# Mutating a nanobody against ribosomal protein bL25

The target was the large ribosomal subunit protein bL25 beta domain-containing protein from a Verrucomicrobiota bacterium.

Target sequence: MDEMIQAEVPLEPTGTAVGVKTFGGLLEQSLRTLAIECLPRDLPDRITVDISQLNIGDSIHVRDIQFPPGVTPRVQPDLTAFSLLAPVVEEEPAVVEAEAAAAGPEVITEKKEEGEAPAPAAKEKATKEKEQKK

Starting nanobody, numbered sequentially: QVQLVESGGGLVQAGDSLRLSCAASGRTDDISDMGWFRQAPGKERERVASIFWRVDSTDYADSVKGRFTISRDNAKRTLYLQMNTLKPEDTAVYYCAALVGSHRVYWGQGTQVTVSS

Modelled complex:
């Protein structure tokens, strides 16, 4: 009798994004493992995701992943697995002095605390400052 | 499909400023990223600065941070590199590059910048 099982398998990126390799962007992996459901004989060692077609600003969600035959994800399809980001601009301490007094914009922990908004919020502030200067 | 032409290079003395321009022509709507690169004699080409179109963000190599500024005009057809406080080690051929789509990179012919002490 074939009976479905649940497992967590690694997610691994494959390929190289030119925006990362050549232009200095970053690959962020938000999910290291993925909960799946499959028959015991269909259980993969890992799930691979090709990132070579991504540009900075793109994300790969669980729904975008190509799963092996017989394998079904057990997580929300909207969950982000990989993102390509521009490097965080590290402002010199003298430049950031006023911002630190407000909330601690250096807070990488706060980025995680805000959950799904850390990159947009930080980049939005930096981007709006650059746009206003123009 | 994309052609890049650099200009603005020349011979200057240490401490001077220089502004490079990169005119893009052809199918420029597909450009996702652009950047400035340089190659000094006997060295490998290195990234100097990048601009990421979709997130409107910039990044710089540590060796030029604070001295160089990458920018573009509103039409997104011209890329600039403002180089301040030039040093002899900045002497190189400077190239403009554009990433079209996700994996096609186009390069300009390069413009020579020479900084004498």
């Amino acid at each position: 009798m074939d009976e479905m099982i649940q497992a967590e398998v690694p997610l691994e990126p494959t390929g190289t994004a030119v925006g990362v390799k050549t232009f200095g962007g970053l690959l962020e992996q938000s999910l290291r493992t993925l909960a799946i459901e499959c028959l015991p004989r269909d259980l993969p060692d890992r799930i691979t995701v090709d990132i070579s077609q991504l540009n900075i600003g793109d994300s790969i969600h669980v729904r975008d992943i190509q799963f092996p035959p017989g394998v079904t994800p057990r997580v929300q399809p909207d969950l982000t697995a990989f993102s390509l980001l521009a490097p965080v601009v590290e402002e010199e301490p003298a430049v950031v002095e006023a911002e630190a007094a407000a909330a601690g914009p250096e807070v990488i922990t706060e980025k995680k605390e805000e959950g799904e908004a850390p990159a947009p919020a930080a980049k939005e502030k930096a981007t709006k400052e650059k746009e206003q200067k123009k | 499909q994309v052609q890049l032409v650099e200009s603005g290079g020349g011979l200057v003395q240490a401490g001077d400023s220089l502004r490079l321009s990169c005119a893009a022509s052809g199918r420029t709507d597909d450009i996702s990223d652009m950047g400035w690169f340089r190659q000094a004699p006997g060295k490998e080409r290195e990234r100097v600065a990048s601009i990421f179109w979709r997130v409107d963000s910039t990044d710089y190599a540590d060796s030029v941070k604070g001295r160089f500024t990458i920018s573009r005009d509103n039409a997104k057809r011209t890329l600039y590199l403002q180089m301040n406080t030039l040093k002899p080690e900045d002497t190189a051929v400077y190239y403009c590059a554009a990433l079209v789509g996700s994996h096609r990179v186009y390069w300009g012919q390069g413009t020579q910048v020479t900084v004498s002490s």

Every structure and binding outcome described here was computed, and none was measured experimentally.

## CDR1 and CDR3

With p.Ser32Asn in CDR1, predicted binding was improved. The binder's Ser32 had touched and hydrogen-bonded to target Asn55, whereas Asn32 kept the contact without the bond, so the contacts did not explain the gain. This mutant became the parent sequence, on which further mutations were made and judged.

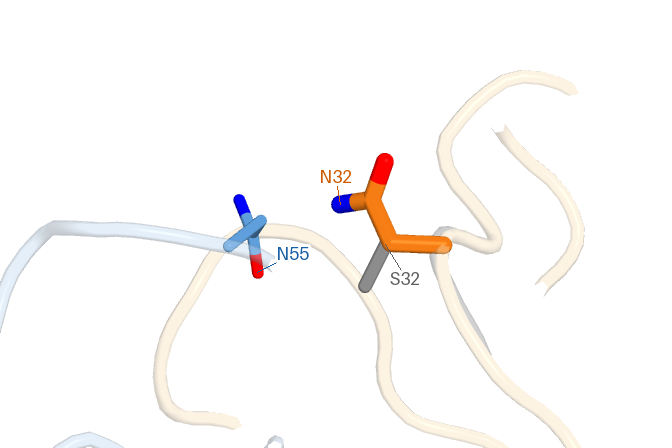
The p.Ser32Asn site beside target Asn55, with the old side chain gray, the new one orange and the target blue. Here and below, any dashes link polar atoms that lie close in one sampled model; the description keeps to bonds found in a majority of the models.

The CDR3 mutation p.Ala98Pro lowered predicted affinity sharply and was discarded. Binder Ala98 had only grazed target Phe23, yet the mutant could not be placed reliably on the target. Proline restricts the backbone and lacks an amide hydrogen, so it may have distorted the base of the loop.

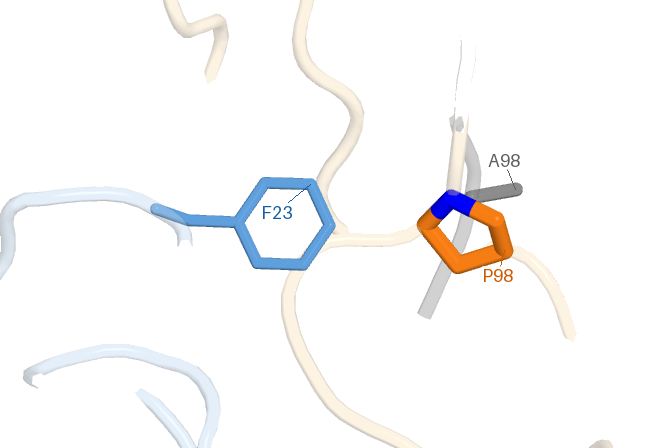
The p.Ala98Pro mutant laid onto the parent's pose, with target Phe23.

After p.Asp30Gly in CDR1, predicted binding was essentially unchanged. Neither residue made a lasting contact with the target, which probably explained why the charge was dispensable. The parent sequence kept Asp30.

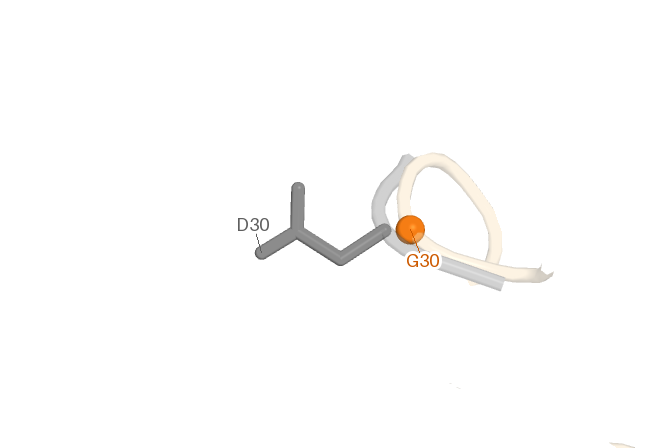
The p.Asp30Gly site, with no target residue near enough to draw.

Computed binding went down steeply with p.Ser102Gly in CDR3. The binder's Ser102 had rested against target Gln53 and hydrogen-bonded to it, while the mutant had no dependable binding mode. Losing the hydroxyl, loosening the loop or both could have been responsible. Serine stayed.

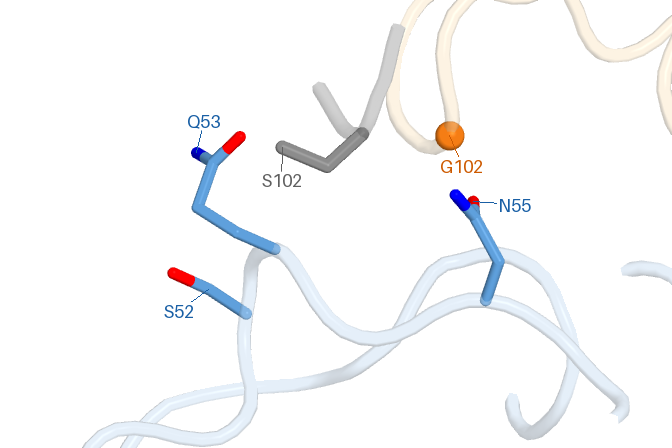
The p.Ser102Gly site with target Ser52, Gln53 and Asn55.

## Around target Phe23 and Asn55

Together, p.Gly35Tyr, p.Ser50Phe and p.Leu99His greatly reduced predicted binding and were dropped. All three binder positions had bordered target Phe23: Gly35 brushed it, Ser50 hydrogen-bonded to its backbone, and Leu99 lay against both it and target Val18. No convincing complex emerged. The new rings may have crowded this pocket, though none could be blamed individually.

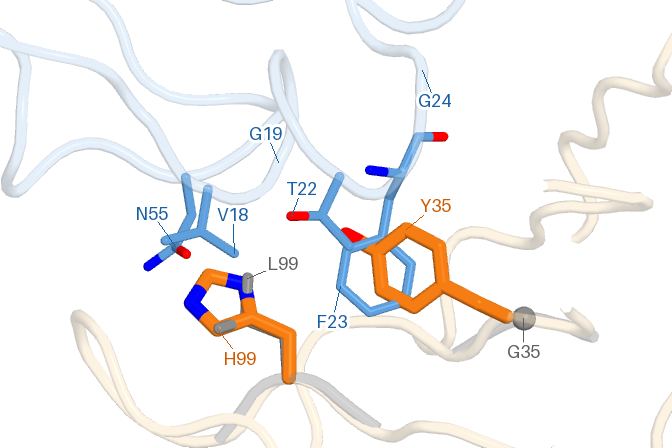
The p.Leu99His and p.Gly35Tyr mutations on the parent's pose, near target Val18, Thr22 and Phe23.

Predicted affinity was far lower for p.Phe52Val in CDR2. Binder Phe52 had spanned target Phe23, Gly24, Gly25, Ile56, Ala86 and Pro87, and with valine the nanobody found no reliable placement. A short, branched side chain probably could not cover so broad a surface, despite being hydrophobic. The parent sequence stood.

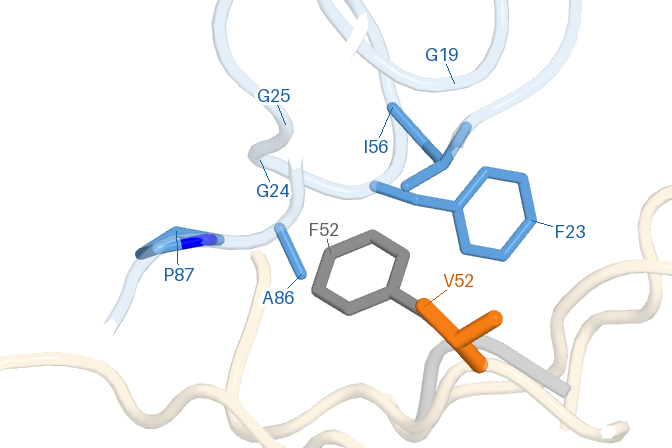
The p.Phe52Val mutation on the parent's pose, facing target Phe23, Ile56, Ala86 and Pro87.

A mutant combining p.Gly35Trp, p.Phe52Thr and p.Gly101His was expected to be a much weaker binder and was set aside. In the parent sequence, Gly35 had skimmed target Phe23, Phe52 had covered the adjoining patch, and the Gly101 backbone had hydrogen-bonded to target Asn55. The mutant's orientation was uncertain. Losing the ring at binder position 52 was a plausible cause, given the valine result, but the other mutations may have contributed.

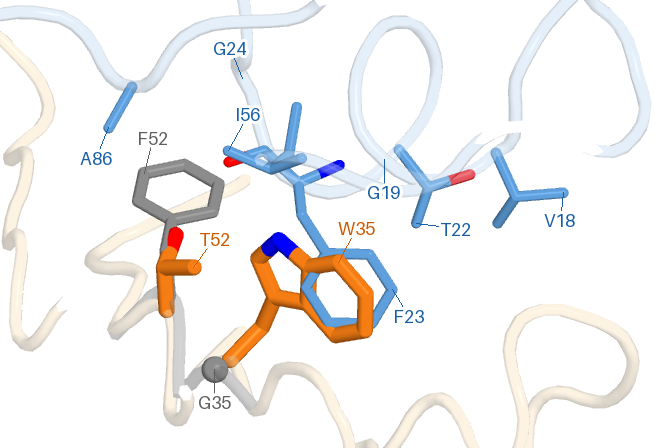
The p.Phe52Thr and p.Gly35Trp mutations on the parent's pose, with target Thr22, Phe23 and Ile56.

With p.Gly101Tyr in CDR3, predicted affinity fell. The backbone bond to target Asn55 survived, but binder Ser102 lost its hold on target Gln53. Binder His103 gained hydrogen bonds to target Asn55 and the Gln53 backbone, and binder Asp33 traded target Phe23 for Ile56. The bulky ring seemed to force a rearrangement that the new bonds did not repay, and glycine was retained.

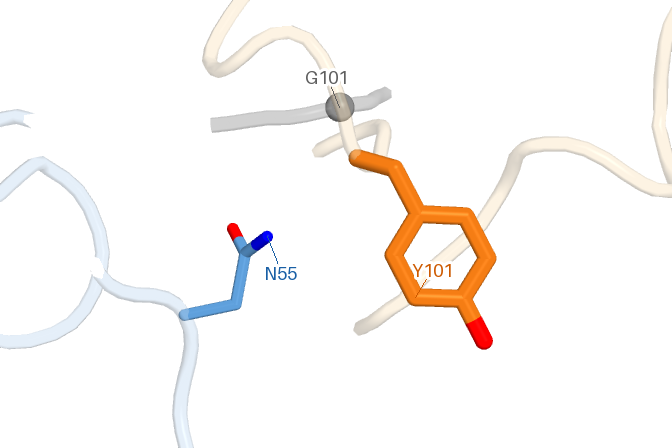
The p.Gly101Tyr site near target Asn55, with the parent laid onto the mutant's pose.

Combining p.Asp33Val, p.Met34Trp and p.Phe52Lys sent computed binding far down. Binder Asp33 and Phe52 had both pressed against target Phe23, which Met34 scarcely reached, and the mutant yielded no trustworthy complex. A charged lysine probably suited the nonpolar patch poorly, although its effect was not isolated. None of these mutations was kept.

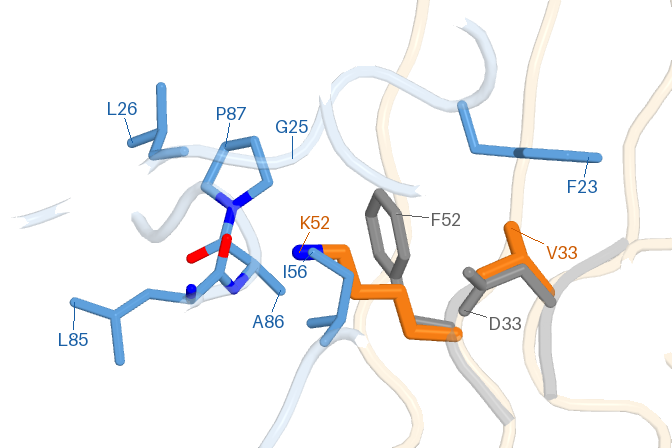
The p.Phe52Lys and p.Asp33Val mutations on the parent's pose, near target Phe23, Ile56 and Pro87.

On its own, p.Ser50Phe in CDR2 severely reduced predicted binding. The serine had hydrogen-bonded to the backbone of target Phe23, and the mutant could not be positioned with confidence. Phenylalanine has no hydroxyl and probably intruded on space the target needed. The binder kept Ser50.

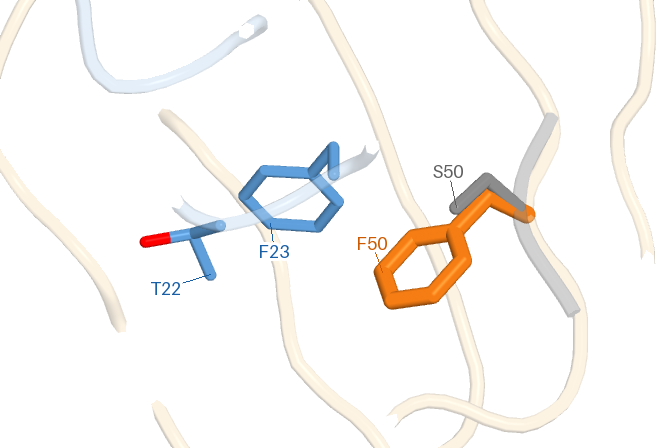
The p.Ser50Phe mutation on the parent's pose, beside target Thr22 and Phe23.

Predicted affinity also fell a long way with p.Leu99Tyr in CDR3. Tyrosine still met target Val18 and Phe23, but hydrogen bonds were lost from binder Gly101 to target Asn55 and from binder Ser102 to target Gln53. The larger side chain may have nudged the loop away from its polar partners. Leucine remained.

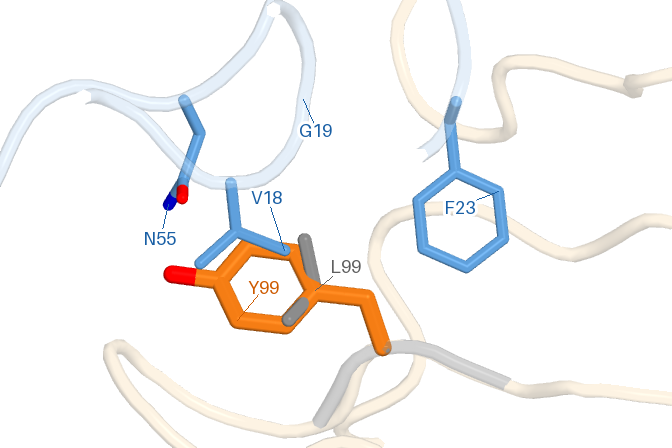
The p.Leu99Tyr site with target Val18, Phe23 and Asn55, the parent laid onto the mutant's pose.

## CDR2 and CDR3

For p.Phe52Tyr, p.Trp53Leu and p.His103Asp together, predicted affinity was higher. Binder Tyr52 gave up target Gly24 and Gly25 but still covered Phe23, Ile56, Ala86 and Pro87, and it added a hydrogen bond to the Phe23 backbone. Binder Arg54 gained one to the backbone of target Ile56.

The binder's Leu53, like the tryptophan before it, made no persistent contact. Its His103 had touched target Ser52 and hydrogen-bonded to target Gln53, whereas Asp103 merely brushed target Val18 and Gln53. The new bonds to the target backbone offered a plausible explanation, but no single mutation could be credited. All three were carried into the new parent sequence.

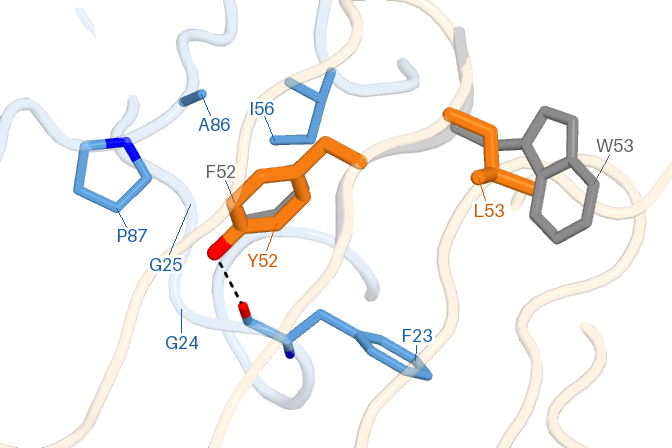
The p.Phe52Tyr and p.Trp53Leu sites with target Phe23, Ile56, Ala86 and Pro87, the parent laid onto the mutant's pose.

The CDR3 set p.Ala98His, p.Leu99Gln and p.Gly101Leu was expected to give a far weaker binder and was not adopted. Binder His98 and Gln99 kept their predecessors' contacts, but Leu101 touched target Asn55 without glycine's backbone bond. The nanobody shifted, gaining contacts that included a bond from its Ser102 backbone to target Asn55. Meanwhile, its Asn32 left that residue and its Ser50 lost the bond to target Phe23. The altered fit seemed poorer overall.

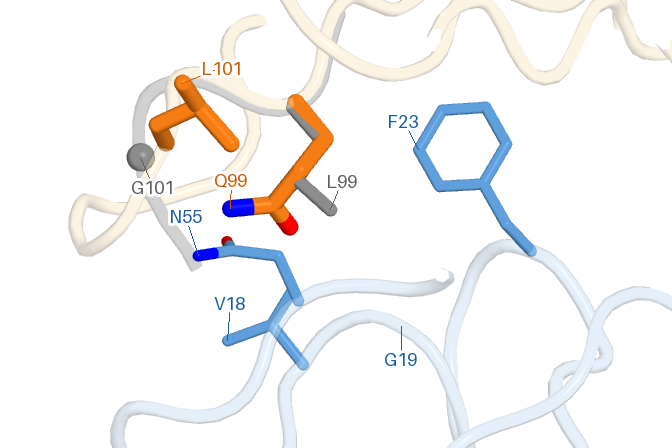
The p.Leu99Gln and p.Gly101Leu sites with target Val18, Phe23 and Asn55, the parent laid onto the mutant's pose.

Computed binding went down heavily with p.Leu99Ala, which was rejected. Alanine reached target Phe23 but no longer Val18. Binder Val105 picked up that contact and binder Asn32 bonded to target Asn55, yet the binder's Ser50 and Arg54 lost their bonds to the target backbone. Alongside the tyrosine result, this suggested that the site needed a side chain of about leucine's size.

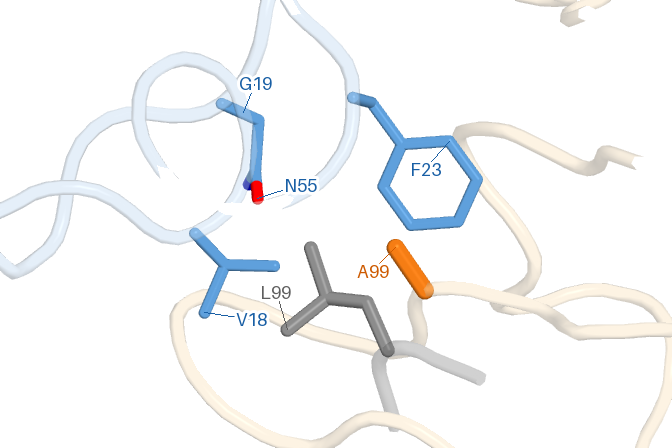
The p.Leu99Ala site with target Val18, Gly19, Phe23 and Asn55.

The mutation p.Tyr52Leu left predicted affinity much lower. Leucine retained target Phe23, Ile56 and Ala86 but lost Pro87 and the hydrogen bond to the Phe23 backbone. As with valine, an aliphatic group apparently could not replace a broad aromatic face. The parent sequence kept tyrosine.

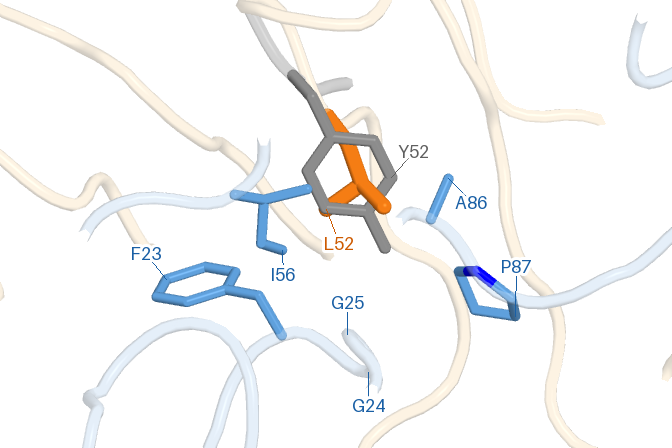
The p.Tyr52Leu site facing target Phe23, Ile56, Ala86 and Pro87.

Predicted binding was reduced by p.Leu53Pro in CDR2. Neither residue steadily engaged the target, so proline probably acted through the loop's shape. Binder Asp103 gained a hydrogen bond to target Gln53, but the binder's Asn32, Arg47 and Ser50 lost their respective links to target Asn55, Gly24 and Phe23. Leucine was retained.

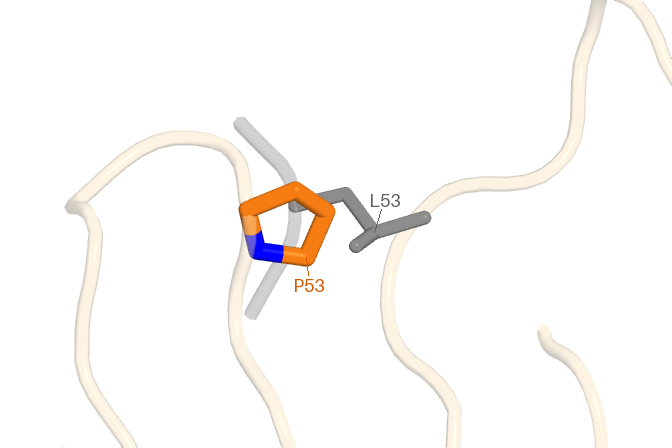
The p.Leu53Pro site, with no target residue close enough to show.

With p.Arg54Asn, p.Asp59Val and p.Ser102Tyr, predicted affinity fell. Binder Asn54 kept the bond to the target Ile56 backbone but lacked arginine's salt bridge to target Asp58. Binder Val59 touched target Val89 as well as Pro87, and binder Tyr102 met target Gln53 without serine's hydrogen bond. Several contacts around target Phe23 also vanished. The added nonpolar contact apparently did not offset these losses, whose separate costs were unknown, and the parent sequence stood.

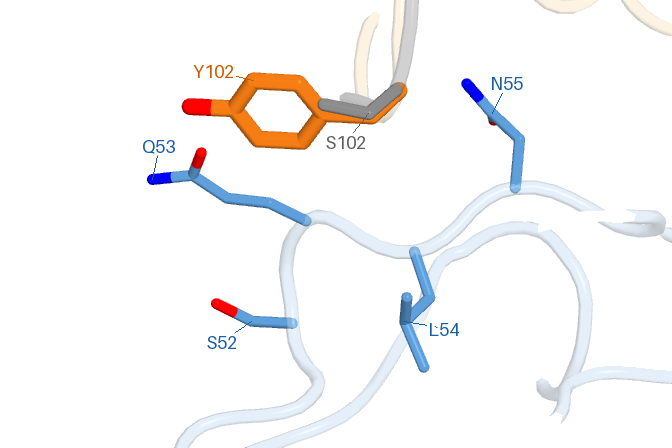
The p.Ser102Tyr site with target Ser52, Gln53, Leu54 and Asn55.

## The whole interface

The best design carried p.Ser32Asn, p.Phe52Tyr, p.Trp53Leu and p.His103Asp. It was expected to be a much stronger binder than the starting nanobody, and its interface was modelled with moderate confidence.

Final sequence: QVQLVESGGGLVQAGDSLRLSCAASGRTDDINDMGWFRQAPGKERERVASIYLRVDSTDYADSVKGRFTISRDNAKRTLYLQMNTLKPEDTAVYYCAALVGSDRVYWGQGTQVTVSS

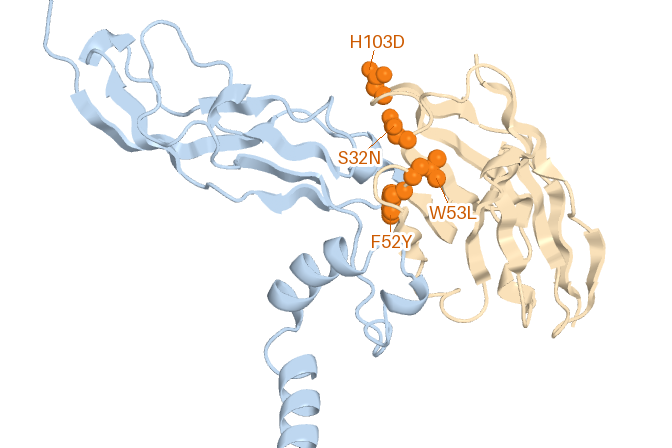
The final complex, with the target pale blue, the binder pale orange and the mutated side chains as orange spheres.

The predictions favored a binder that enclosed target Phe23, here using framework Phe37 and Arg47 alongside CDR residues Asp33, Tyr52, Ala97, Leu99 and Val105. Within that pocket they preferred an aromatic ring at binder position 52, a medium-sized hydrophobic leucine at 99, and a small, hydrogen-bonding serine at 50.

At the polar rim, they favored binder Asn32 and Gly101 beside target Asn55, and binder Ser102 bonded to target Gln53. Binder Arg54 opposite target Asp58 also appeared worth keeping, although it was never mutated alone.

The changes to avoid, by these predictions, were proline at binder positions 53 and 98, bulky rings at 50, 99 and 101, and trimming the side chains at 52, 99 or 102. New contacts were generally a poor exchange when they came at the cost of the existing hydrogen bonds from binder Ser50 or Ser102.